Designing a nanobody against an EthD domain-containing protein

The target, an EthD domain-containing protein: MIKIVSLMSRRPGLTMDEFIAYYEEKHVPLVSRLLPFYSDYRRNFAVEGTEHRTGHMAPGRATERLFDVMTELTYESEEMYRKTVDALAGKEIGRIIAEDEARFLDRSSIRTYIVNERR

The starting nanobody, numbered sequentially rather than by an antibody scheme: EVQLVESGGGLVQPGGSLTLSCAASGFNIRFYAMAWYRQAPGKKRELVAGVYFGREWYYMDSVKGRFTISRDNAKNSVYLQMNSLRAEDTAVYYCAAEFQSMYAPPIDYWGQGTLVTVSS

The predicted pose of the binder on its target:
Amino acid sequence: MIKIVSLMSRRPGLTMDEFIAYYEEKHVPLVSRLLPFYSDYRRNFAVEGTEHRTGHMAPGRATERLFDVMTELTYESEEMYRKTVDALAGKEIGRIIAEDEARFLDRSSIRTYIVNERR
Amino acid sequence: EVQLVESGGGLVQPGGSLTLSCAASGFNIRFYAMAWYRQAPGKKRELVAGVYFGREWYYMDSVKGRFTISRDNAKNSVYLQMNSLRAEDTAVYYCAAEFQSMYAPPIDYWGQGTLVTVSS
């Protein structure tokens, strides 16, 4: 099992509502058709004004939100993960996905991690 | 198969110019971060210049004003114009492509490198 966490900001000029609508109504169906290798796909949108100070932040540091969405992807196996990587490296699927991401994301803001999930 | 092939390296005198080329195959460079790195003998590989979606996002301080990164999407190629070359620019120069995605961590592809020697 491989879990990916991606932190991203919306394209400048979009409202949060427009961003959510595009992601959910346009991008998610596209991903489901072209990159169907995940076993779980979760989009967690930051709620405006809920950045809480919990006493561990450095004094005087701004509480600026670092992302608009945190997306989680789970792949059941290394094989399914590798299929996703290979598809994205291809000219057709990779181009289509990159162009669609540019419609709603600031693609320079994307930060993606393989994570160890604990419960 | 993803390939990056550098060319245009060679021997040049100080103050001279060279143009490096990187021909890409197996992917469309316009959707990827493209960069030039260099490695001098006994030193770590260092980022020289980078471009993303046609924007120059990086030049190392010692090459600013002397080097220019560019790309030609129709030829699927990236270039490094090197002017006012100095002995310190002697290195193997590598073309690199970084595939960034929300669905996987970045994957880096590297060329084999082209040698630039700046000496009398």

All structures, and all gains, losses or ties in binding, were computed rather than measured.

Trial 1. Changing the binder's R to T at position 30 (CDR1) and P to D at position 105 (CDR3) reduced predicted binding. Neither this variant nor the starting design could be placed reliably on the target, so contacts offered no explanation. The starting design remained the incumbent.

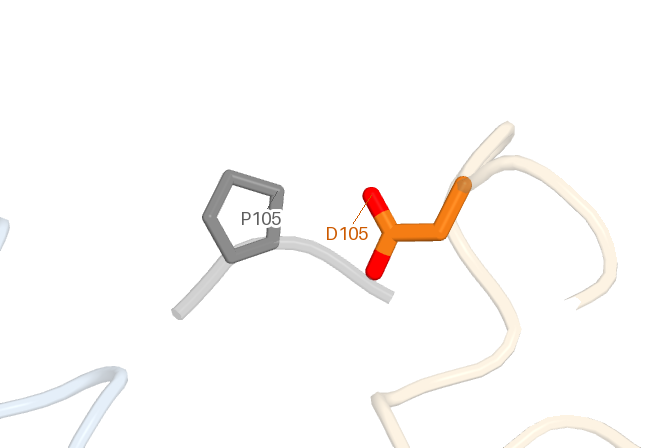
P to D at position 105, with the old binder laid onto the new pose, the old side chain gray and the new one orange; target residues, blue elsewhere, are too distant to appear. Only one of the repeated predictions is pictured each time, with dashes for its possible hydrogen bonds; some don't hold up in repeat predictions, and the text doesn't count them.

Trial 2. Three CDR3 mutations, F to L at position 99, Q to R at position 100 and Y to L at position 103, together reduced predicted binding and were dropped. The binding geometry was still uncertain, and no single mutation could be blamed.

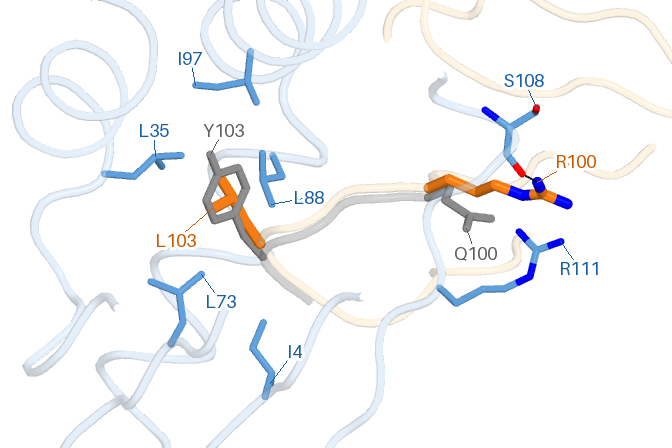
Y to L at position 103 and Q to R at position 100, with target residues including L73, L88 and R111.

Trial 3. With Y to F at position 52 (CDR2) and Y to L at position 109 (CDR3), predicted binding was essentially unchanged. Replacing the two tyrosines produced no dependable interface, and the incumbent stayed.

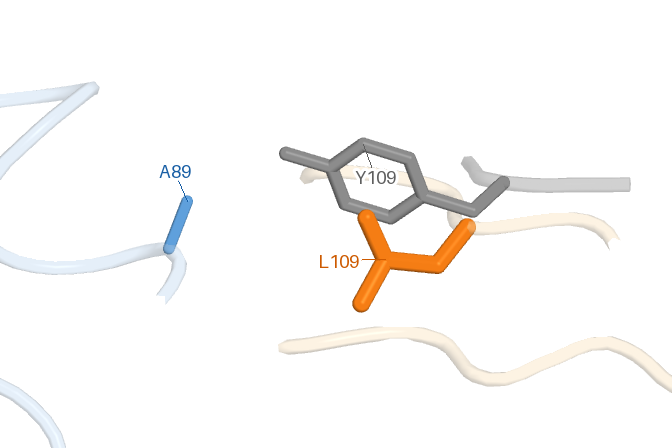
Y to L at position 109, with target A89.

Trial 4. Y to Q at position 52 also left predicted binding about the same and was not kept. A polar amide here did no more than phenylalanine to settle the binder on the target.

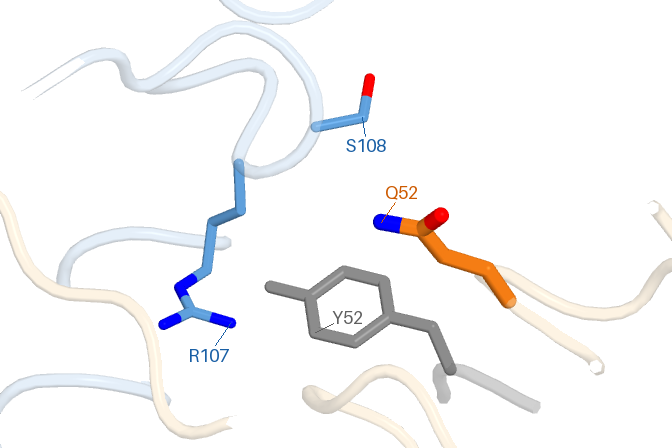
Y to Q at position 52, with target R107 and S108.

Trial 5. F to E at position 53 (CDR2), M to A at position 102 and Y to L at position 103 (both CDR3) improved predicted binding, giving a new incumbent with the first well-defined interface. Binder A102 lay against target M8, its backbone hydrogen-bonded to target S6 and E101. Binder L103 nestled among the target's hydrophobic V31, L73, L88 and I97, while binder E53 only grazed target R107. Smaller side chains may have let CDR3 seat itself, but their contributions were not separated, and L103 had not sufficed in the combination of trial 2.

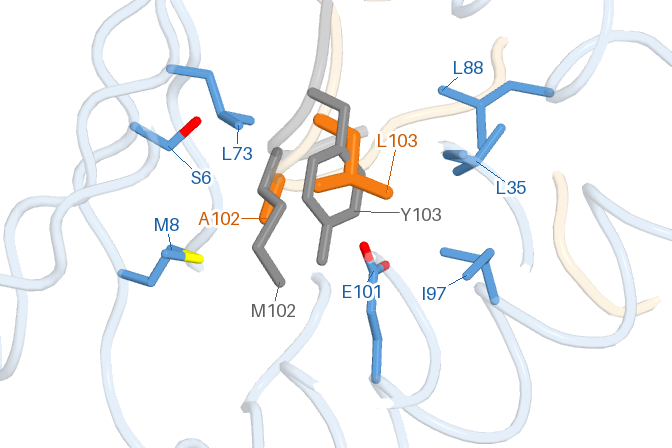
Y to L at position 103 and M to A at position 102, with target S6, M8, L35, L73, L88, I97 and E101.

Trial 6. After N to A at position 28 (CDR1) and Y to E at position 58 (CDR2), predicted binding improved, and both were kept. Binder position 28 gave up a faint contact with target R95, position 58 had no lasting partner before or after, and binder Y52 lost a hydrogen bond to target R107. These changes did not explain the gain.

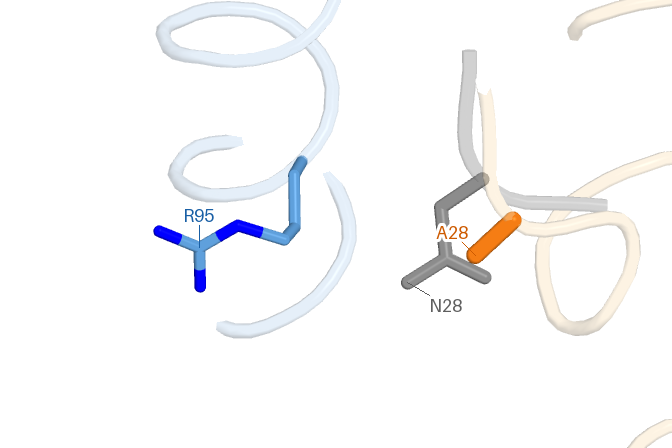
N to A at position 28, with target R95.

Trial 7. Y to L at position 52 with A to R at position 102 greatly reduced predicted binding, so the incumbent stood. The binder could no longer be placed with confidence. Its Y52 had merely brushed target S108, whereas its A102 had fitted against target S6, M8 and E101. A long, charged arginine plausibly overcrowded that site, although it was not tested alone.

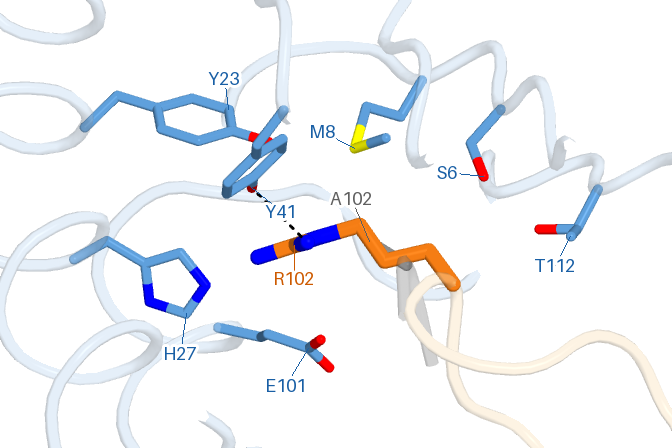
A to R at position 102, with target residues including S6, M8, Y41 and E101.

Trial 8. A to I at position 104 (CDR3) improved predicted binding and was carried forward. Alanine had scarcely reached target I4, V85, L88 and T112; isoleucine pressed against target Y81, V85 and L88. The larger, branched side chain probably filled hydrophobic space, outweighing the loss of a hydrogen bond from binder S101 to target E101.

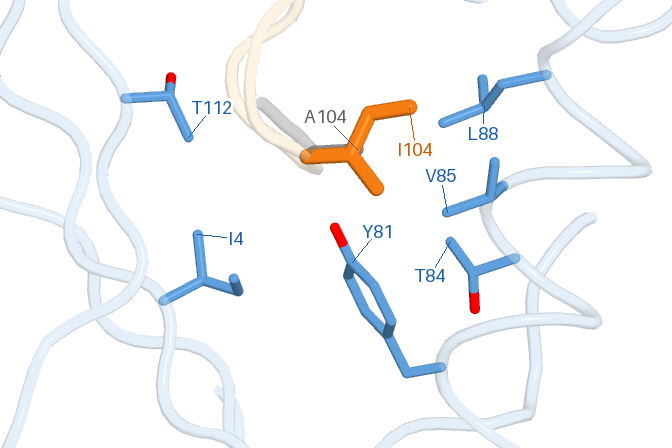
A to I at position 104, with target I4, Y81, T84, V85, L88 and T112.

Trial 9. Combining S to E at position 101 and P to Y at position 105, both in CDR3, sharply reduced predicted binding. In the incumbent, which was retained, the S101 backbone hydrogen-bonded to target T112, and P105 rested on target I4, Y81 and I114. The variant had no reliable binding geometry. Added bulk at either position, or the new charge, may have dislodged the loop.

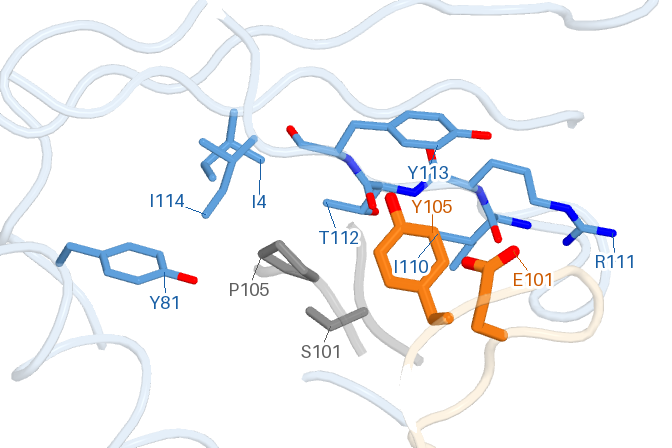
P to Y at position 105 and S to E at position 101, laid onto the earlier design's pose, with target residues including I4, Y81, T112 and I114.

Trial 10. A to K at position 28, R to I at position 55 (CDR2) and P to V at position 105 left predicted binding roughly unchanged, and none was adopted. Binder K28 and I55 had no steady partners. Valine kept the packing against target I114 and made a backbone hydrogen bond to target Y81, suggesting that this site tolerated another compact, nonpolar residue. Contacts gained elsewhere brought no net benefit.

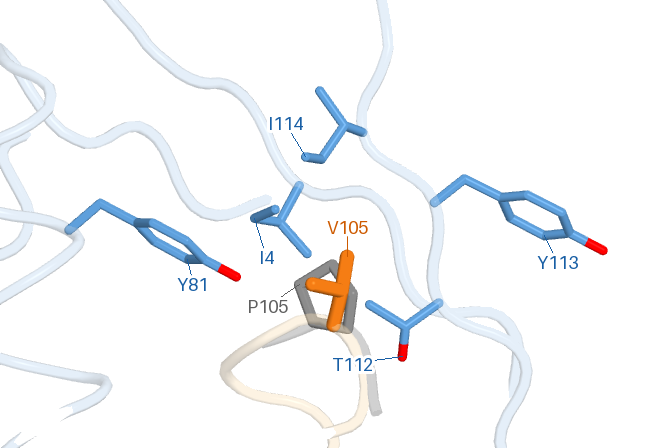
P to V at position 105, with target I4, Y81, T112, Y113 and I114.

Trial 11. I to F at position 29 (CDR1) and I to V at position 107 (CDR3) improved predicted binding and joined the incumbent. Binder position 29 stayed off the target, and position 107 traded packing on target A89 for a light touch on V85. Meanwhile, binder A28 settled against target R95, binder R30 formed a salt bridge with target E99, and binder F99 left target G94 and A98. The benefit may have been indirect, through a shift of CDR1.

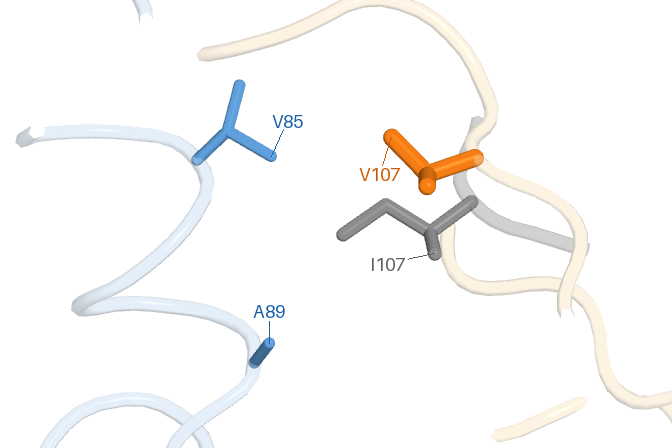
I to V at position 107, with target V85 and A89.

Trial 12. On its own, F to L at position 99 improved predicted binding and was kept. Phenylalanine had packed against target L88; leucine reached both L88 and A89, perhaps fitting this helical surface better than a flat ring, although binder R30 lost its salt bridge. The same mutation had been discarded in trial 2, showing how companions and background can mask a useful change.

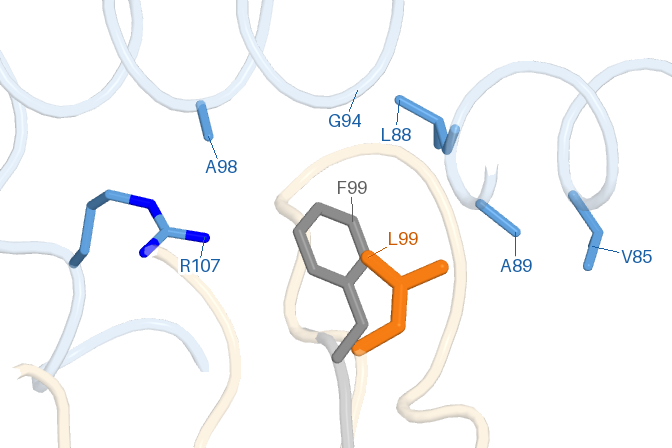
F to L at position 99, with target residues including V85, L88 and A89.

Trial 13. With F to I at position 31 (CDR1), E to D at position 53 and L to F at position 103, predicted binding was greatly reduced, and the incumbent held. Binder F31 had covered target R95, A98 and E99, whereas isoleucine met G94 and A98. Binder E53 had by now formed a salt bridge with target R107, which aspartate lost, probably for lack of reach. Binder F103 added contacts with target L35 and I97, but binder A102 lost its backbone hydrogen bond to target E101. Any of the mutations could have contributed.

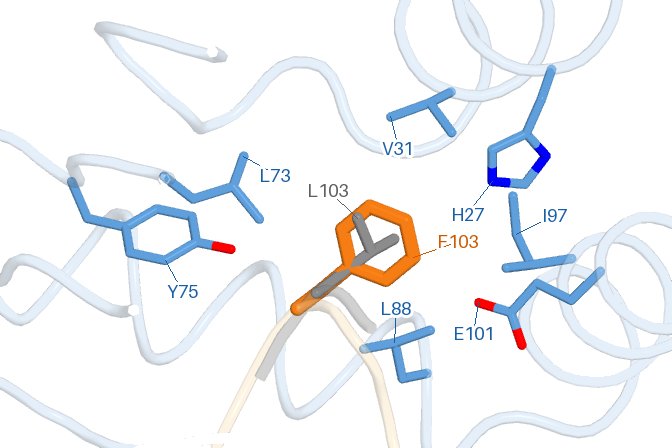
L to F at position 103, with target H27, V31, L73, Y75, L88, I97 and E101.

Trial 14. Q to K at position 100 and D to R at position 108, both in CDR3, improved predicted binding and entered the incumbent. Glutamine had only skimmed target R107, while lysine lay against target I110, presumably using its hydrocarbon stem. Binder position 108 made no stable contact either way, and binder F31 lost its packing on target R95. The new packing or the more positive charge may have helped.

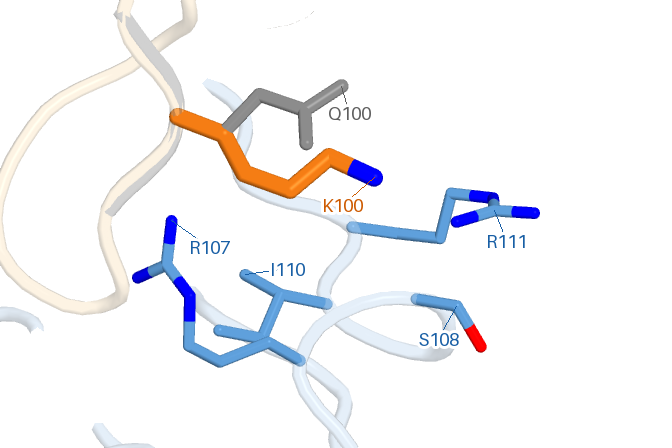
Q to K at position 100, with target R107, S108, I110 and R111.

Trial 15. K to R at position 100 left predicted binding effectively unchanged, so lysine stayed. Packing on target I110 gave way to a close approach to the like-charged target R111, at no clear cost.

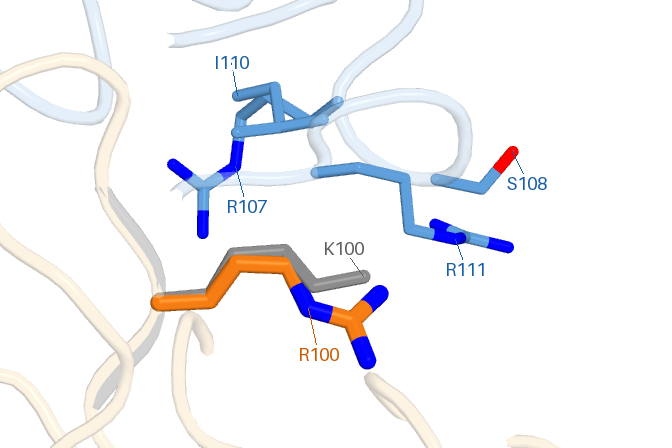
K to R at position 100, with target R107, S108, I110 and R111.

Trial 16. F to Y at position 31, Y to L at position 32 (CDR1) and L to F at position 103 reduced predicted binding and were rejected. Binder Y31 preserved the contacts with target A98, E99 and R107, while binder L32 lost tyrosine's marginal ones with target L88 and A89. Binder F103 additionally reached target L35, Y41 and I97, but binder P105 came off target T112. As in trial 13, the larger ring may have displaced neighbouring loop residues, though neither trial isolated it.

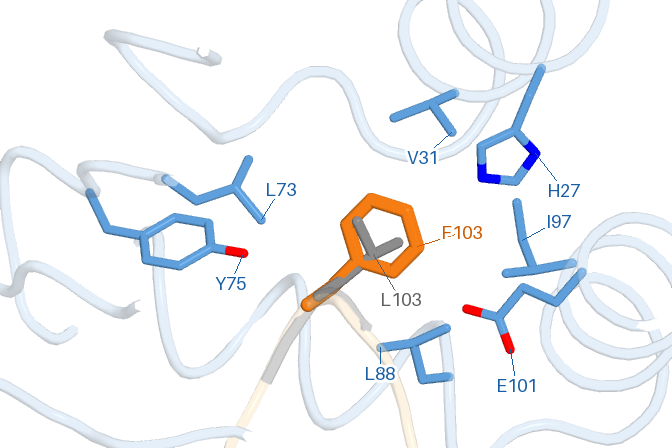
L to F at position 103, with target residues including V31, L73, Y75, L88 and I97.

The incumbent from trial 14 was the best design overall, with a confidently modelled interface and greatly improved predicted binding over the start: EVQLVESGGGLVQPGGSLTLSCAASGFAFRFYAMAWYRQAPGKKRELVAGVYEGREWEYMDSVKGRFTISRDNAKNSVYLQMNSLRAEDTAVYYCAAELKSALIPPVRYWGQGTLVTVSS

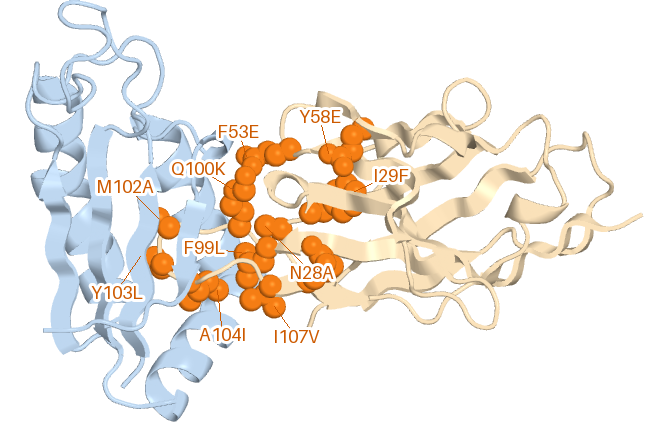
The final complex, with the target pale blue, the binder pale orange and side chains that differ from the start as orange spheres.

Against this target, the predictions favored an interface carried by binder positions 99 to 105. Its nonpolar core was leucine at 99 against target L88 and A89, leucine at 103 among V31, L73 and L88, isoleucine at 104 on Y81, T84, V85 and L88, and a compact residue such as proline at 105 beside I4 and I114. Small residues at binder 101 and 102 accompanied backbone hydrogen bonds to target T112, S6 and E101, and a long basic side chain suited binder 100. Outside CDR3, the favored binder placed A28 on target R95, F31 over target A98 and E99, and E53 in a salt bridge with target R107. Changes to avoid, all seen only in combinations, were large charged residues at binder 101 or 102, phenylalanine at 103, tyrosine or aspartate at 105, and a shorter acid at 53.